The target is the bacterial putative phosphinothricin acetyltransferase YwnH.

Target sequence: MTADTEPVSVEDRRQWFLNHSEKRPLYVKTDEDGNIYGWLSFETFYGRPAYNGTVEMSIYLNQDYRGKGLGSLFLQEAIDLAPSLGIRTLLAFIFGHNEASIRLFKKHGFETWGHLPRIAEMDGSRYDLDILGKEL

Starting nanobody, numbered sequentially along the chain: EVQLVESGGGLVQPGGSLRLSCTASGMSLPILLMGWYRQAPGNQRELAATIFYNGATLYADSVKGRFTISRDKNTVYLQMNSLKPEDTAVYYCHLILGDSSIYGENYWGQGTQVTVSS

This is the structural model for those sequences.
Amino acid sequence: MTADTEPVSVEDRRQWFLNHSEKRPLYVKTDEDGNIYGWLSFETFYGRPAYNGTVEMSIYLNQDYRGKGLGSLFLQEAIDLAPSLGIRTLLAFIFGHNEASIRLFKKHGFETWGHLPRIAEMDGSRYDLDILGKEL
Amino acid sequence: EVQLVESGGGLVQPGGSLRLSCTASGMSLPILLMGWYRQAPGNQRELAATIFYNGATLYADSVKGRFTISRDKNTVYLQMNSLKPEDTAVYYCHLILGDSSIYGENYWGQGTQVTVSS
Repeated sequence: MTADTEPVSVEDRRQWFLNHSEKRPLYVKTDEDGNIYGWLSFETFYGRPAYNGTVEMSIYLNQDYRGKGLGSLFLQEAIDLAPSLGIRTLLAFIFGHNEASIRLFKKHGFETWGHLPRIAEMDGSRYDLDILGKEL
Repeated sequence: EVQLVESGGGLVQPGGSLRLSCTASGMSLPILLMGWYRQAPGNQRELAATIFYNGATLYADSVKGRFTISRDKNTVYLQMNSLKPEDTAVYYCHLILGDSSIYGENYWGQGTQVTVSS
């Protein structure tokens, strides 16, 4: 079930997509031509009942939308939506070299809660992971 | 550097099938989605199918029930069944890289021609 309070327009087309349950949605944003330009997801953290109020949040915005303040607006939209889904704690798992994203999350009240060296491996290379957290 | 290697296009009769594949390499951020867009002559590029990092899929209405997208690690596949002349287009592999961050990286393949003609 999706809630789309905005009509499809020439400039902005929102398409809702639910994954797992209504409490852990994946929302997809498309432009007027149907191209995906962003999304927001809330994923279960750790999968144990004690953590039901805590989620991993993932946000994407196409790089062509940089410099227009849309990243900050989209992140704030996600933060504002989370309590209605029963979420009390947001976690963002951001690669340590993604400095721009880390700065943006910190601007919105996230703090570094953890640093996991070299735990990600992609295409033969190892990467650090920062865990940024925010209590709602 | 990120590279996308596409294959599987060709000429087929209406009602036939083709399977496209695209393999991504050279990434420094995780794959958030892989998919296929298509562009017919005189038209704008449009989404055909996409598969997200968590396995969720999104299809254009015009291909639902006929196309199936799947992914195995860094390779995305598009199984195209019951092909129609209107499926004739250049199909572009699409890749978005990112983490929980906001600004991901958007990449396109060079395209592979699919022609459905009797």

All structures and effects on binding described here were computed, not measured.

The first candidate carried I102->V in the binder's CDR3. I102 lay against target I59, L61, G71, L75, L104 and F105, and its backbone paired with that of L61. Predicted affinity was essentially unchanged, and the starting sequence remained the working design. Valine kept the backbone pairing and still met I59 and L61, which suggests that the wider reach of isoleucine added little.

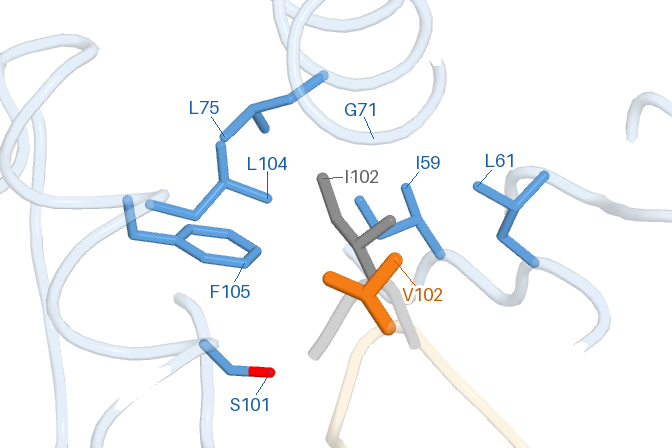
Binder I102->V near target I59, L61, L104 and F105, with the old side chain in gray, the new one in orange and target residues in blue. Each close-up shows one of several predicted models, with close polar atoms joined by dashes; the discussion ignores those that don't recur across predictions.

Next came Y53->N + S100->K. In CDR2, Y53 had hydrogen-bonded to target S41 and E43, while in CDR3, S100 touched target A92 and bonded to the backbone of M57 and F93. The pair made no appreciable difference to predicted binding and was not kept. N53 found no lasting partner, but K100 formed a salt bridge with target E56, and binder G104 and E105 engaged target Q63. Gains and losses may have cancelled.

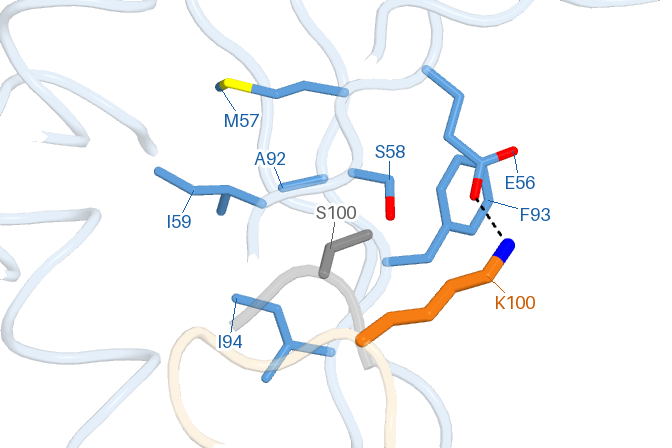
Binder S100->K with target E56, M57, A92 and F93.

L29->G removed a CDR1 side chain that had rested on target F95. This was predicted to boost binding, and the candidate became the working design. G29 only grazed target M122, so the contacts do not explain the gain. Glycine may have let the loop settle more comfortably.

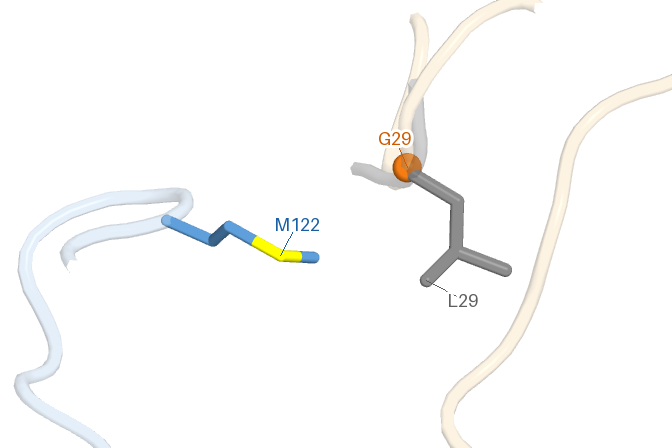
Binder L29->G near target M122, with the old binder laid onto the new pose.

F52->Q altered a CDR2 residue whose ring sat among target L18, L26, V28 and W39. Predicted affinity decreased sharply, and the mutation was dropped. The complex could no longer be modelled with confidence. A polar amide is a poor substitute for an aromatic ring amid such hydrophobic side chains, so the binder had probably lost an anchor.

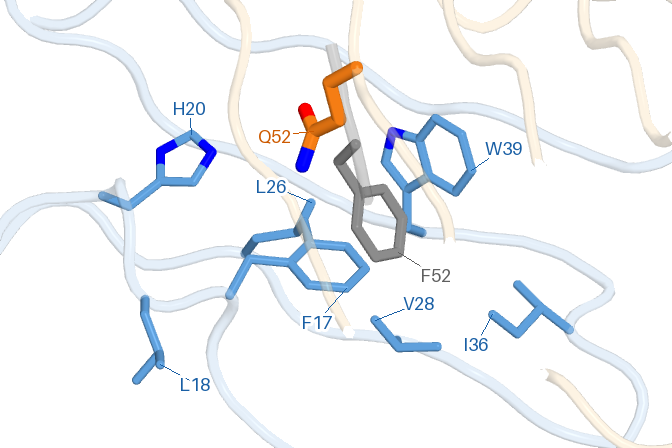
Binder F52->Q with target L18, L26, V28 and W39.

Another candidate combined N54->E + I102->V. Binder N54 had hydrogen-bonded to target E43, and I102 now lay against target I59, L104 and F105. The result was a predicted loss, so neither was kept. E54 put a negative charge close to E43, and neighbouring Y53 lost its bonds to target S41 and E43. V102 retained its backbone pairing with target L61 and bonded to target S101. Since valine had been tolerated alone in the starting design, charge repulsion was the likelier cause.

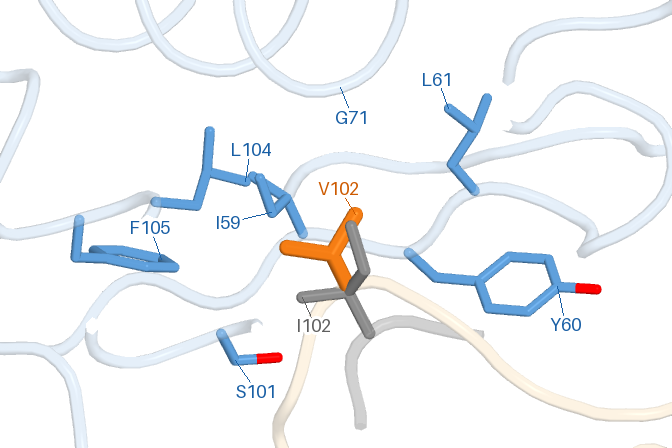
Binder I102->V with target I59, L61, S101 and L104.

N54->Y changed only the CDR2 asparagine that bonded to target E43. It was predicted to diminish binding severely and was set aside. No reliable binding arrangement emerged, leaving no new contacts to read. Taken with the glutamate result, this suggested that the site suits a small, neutral hydrogen-bond donor.

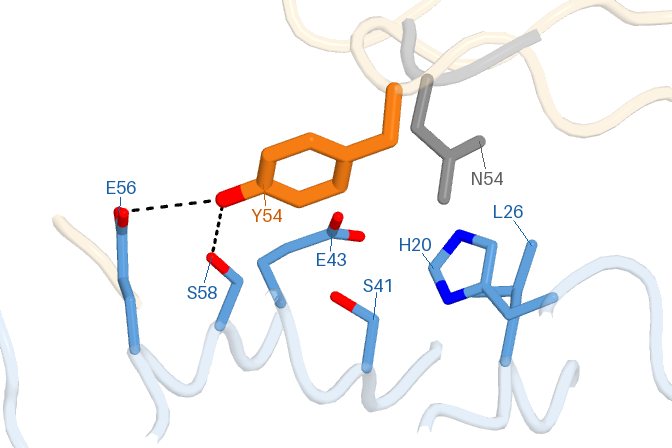
Binder N54->Y with target S41, E43 and E56.

P30->L + E105->T changed residues at the fringe of the interface: P30 in CDR1 brushed target M122, and E105 in CDR3 brushed target Q63. Predicted affinity increased, and both mutations entered the working design. L30 settled against M122, while T105 lay against Q63 and hydrogen-bonded to it. Binder S28 and the G29 backbone also gained bonds to target D123. Leucine suits a hydrophobic methionine and a hydroxyl suits an amide, so either mutation or both could have been responsible.

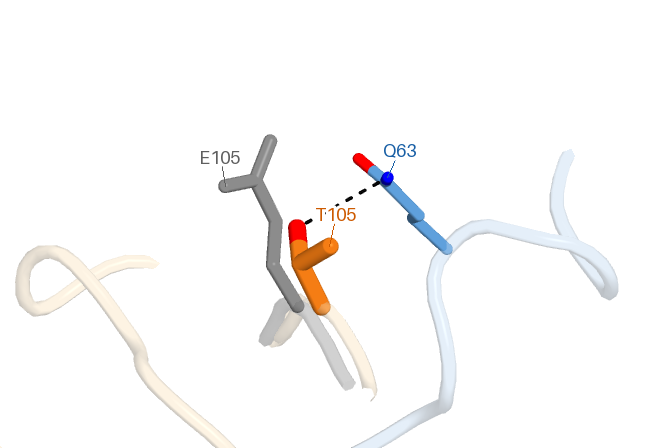
Binder E105->T beside target Q63.

G29->F + L32->Y + Y103->G touched CDR1 and CDR3 together. The G29 backbone had bonded to target D123, L32 lay against target W39 and Y60, and Y103 against target L61, Q63 and R66. The combination was predicted to diminish binding and was not carried forward. The binder shifted: F29 met target M122, Y32 bonded to target S58, and G103 paired with the backbone of target I59. Binder L47 and L58 gained contact with target I36, but S28, L30 and Y53 let go of target D123, M122 and S41, respectively. Added bulk in CDR1 or the missing ring at 103 could each have unsettled the fit.

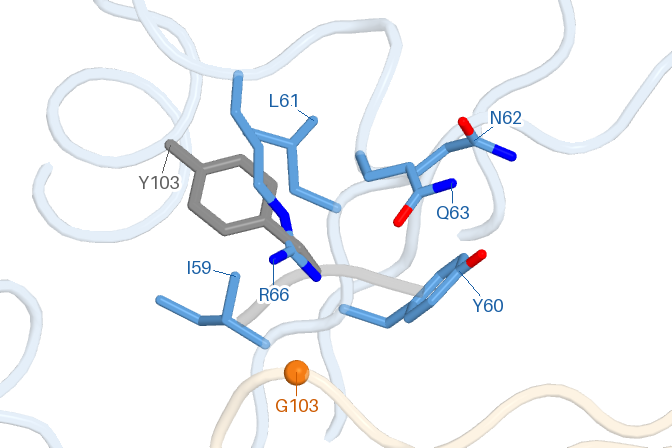
Binder Y103->G with target I59, L61, Q63 and R66.

S28->F + T105->I replaced binder hydroxyls that had hydrogen-bonded to target D123 and Q63, respectively. A predicted loss followed, and the working design stood. F28 leaned on D123 without bonding to it, and I105 scarcely reached Q63. Hydrophobic side chains probably served these polar partners poorly, though their separate effects were not isolated.

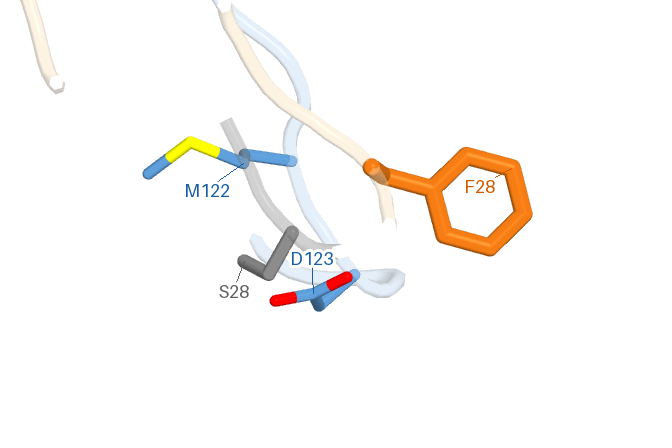
Binder S28->F near target M122 and D123, with the old binder laid onto the new pose.

I96->A + S100->Y + T105->G fell entirely within CDR3. I96 had lightly touched target W39, S100 rested on target F95, and T105 bonded to target Q63. Predicted affinity decreased steeply, and all were discarded. A96 met target Y60 and Y100 stayed against F95, but G105 made only glancing contacts. Although binder N106 gained a bond to Y60, CDR1 lost its bonds to target D123 and binder L33 left W39. Reshaping CDR3 seems to have disturbed the neighbouring loop, with no single mutation clearly to blame.

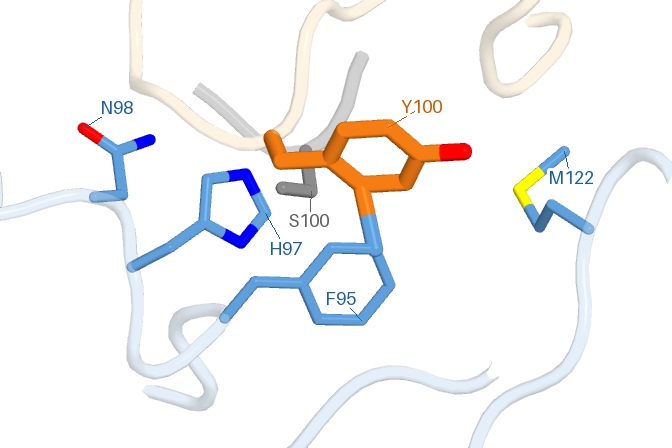
Binder S100->Y with target F95, H97 and N98.

G104->T added a side chain where the CDR3 backbone paired with target L61 and Q63. Predicted binding stayed about level, so the working design kept its glycine. T104 preserved the pairing and reached target Y60, but binder T105 lost its hold on Q63. One contact may simply have been traded for another.

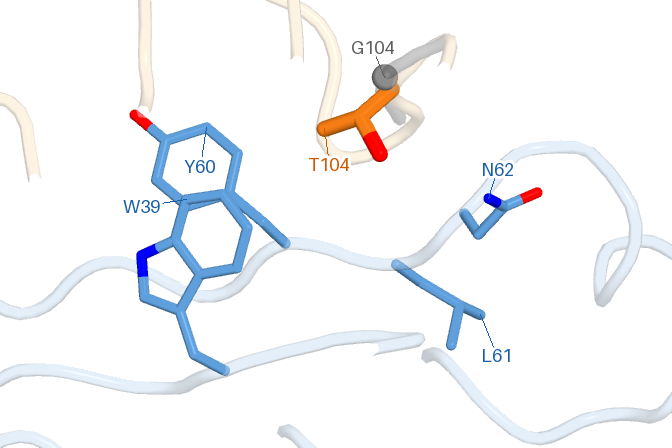
Binder G104->T with target W39, Y60, L61 and N62.

Y103->N replaced the CDR3 ring that lay against target L61, Q63 and R66. The outcome was a predicted loss, and tyrosine stayed. N103 bonded to target N98 instead, and binder D99 and S100 rearranged around target F93, F95 and N98, while CDR1 lost its bonds to target D123. The new polar contacts apparently could not replace the ring's broad surface, in line with the earlier loss involving glycine here.

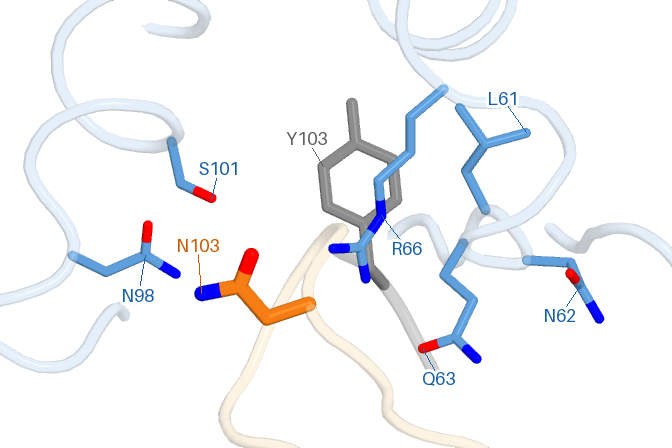
Binder Y103->N with target L61, Q63, R66 and N98.

A56->K lengthened a CDR2 residue that touched target H20. Predicted affinity hardly moved, and the mutation was not adopted. K56 hydrogen-bonded to the backbone of target R24. Such a bond from a flexible lysine may be worth little in competition with water.

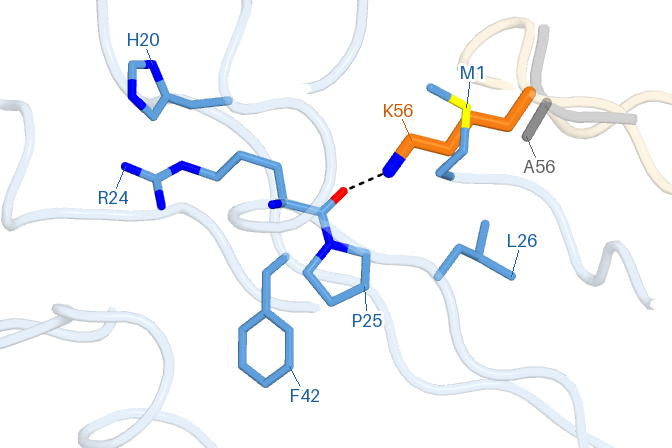
Binder A56->K with target H20 and R24.

L33->A + S100->G + G104->T came next. L33 in CDR1 had lain against target W39, S100 rested on target F95, and G104 paired with the backbone of target L61 and Q63. The set brought a predicted gain and became the working design. A33 had no persistent contact, and the G100 backbone bonded to target N98. T104 kept the pairing, lay against both W39 and Y60, and bonded to the backbone of target N62. Binder I102 gained a bond to target S101, while Y53 lost target S41 and T105 loosened from Q63. Because G104->T alone had been neutral, the gain probably required at least one of the other mutations. Trimming L33 may have made room for threonine at W39.

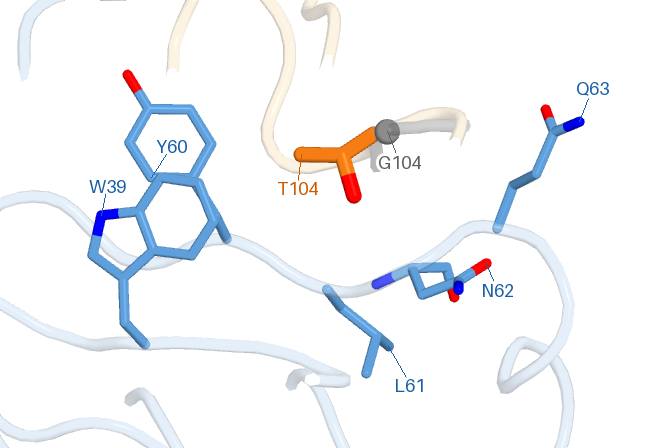
Binder G104->T with target W39, Y60, L61, N62 and Q63.

L58->F + S101->T enlarged binder L58, which touched target V28, and binder S101, which touched target N98. Predicted binding was much the same, and neither was retained. F58 found no stable contact, and T101 only skimmed target Y60 and N98. Binder L47 met target I36, but S28, I102 and T104 lost their bonds to target D123, S101 and N62, respectively. The contacts do not explain why these losses cost so little.

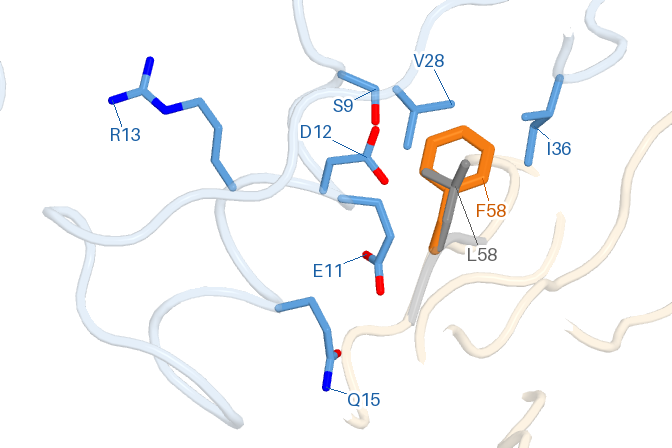
Binder L58->F near target V28 and I36.

The best design carried L29->G + P30->L + L33->A + S100->G + G104->T + E105->T. Its predicted affinity was far higher than that of the starting nanobody, and its interface was modelled with confidence.

Final sequence: EVQLVESGGGLVQPGGSLRLSCTASGMSGLILAMGWYRQAPGNQRELAATIFYNGATLYADSVKGRFTISRDKNTVYLQMNSLKPEDTAVYYCHLILGDGSIYTTNYWGQGTQVTVSS

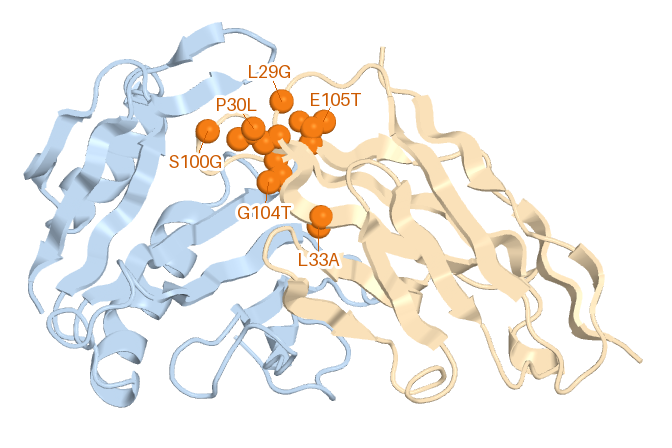
The final complex, with the target in pale blue, the binder in pale orange and side chains that differ from the start as orange spheres.

The predictions favor a binder that covers target L26, V28 and W39 with a hydrophobic ring at position 52 and offers target E43 a small, neutral donor at 54. In CDR3, they favor backbone pairing with target L61 and Q63, isoleucine or valine at 102, and tyrosine at 103 against target L61, Q63 and R66. Threonine at 104 suited target W39 and Y60 when accompanied by small residues at 33 and 100. In CDR1, glycine at 29 was preferred to leucine. Serine at 28 facing target D123, leucine at 30 against target M122 and threonine at 105 also fit well, though each was tested only in combination.

The changes to avoid are a polar residue at 52, negative charge or a bulky ring at 54, loss of the ring at 103, and hydrophobic replacements at 28 and 105 together. An added hydrogen bond or salt bridge did not reliably bring a predicted gain, whereas several favorable mutations made a side chain smaller.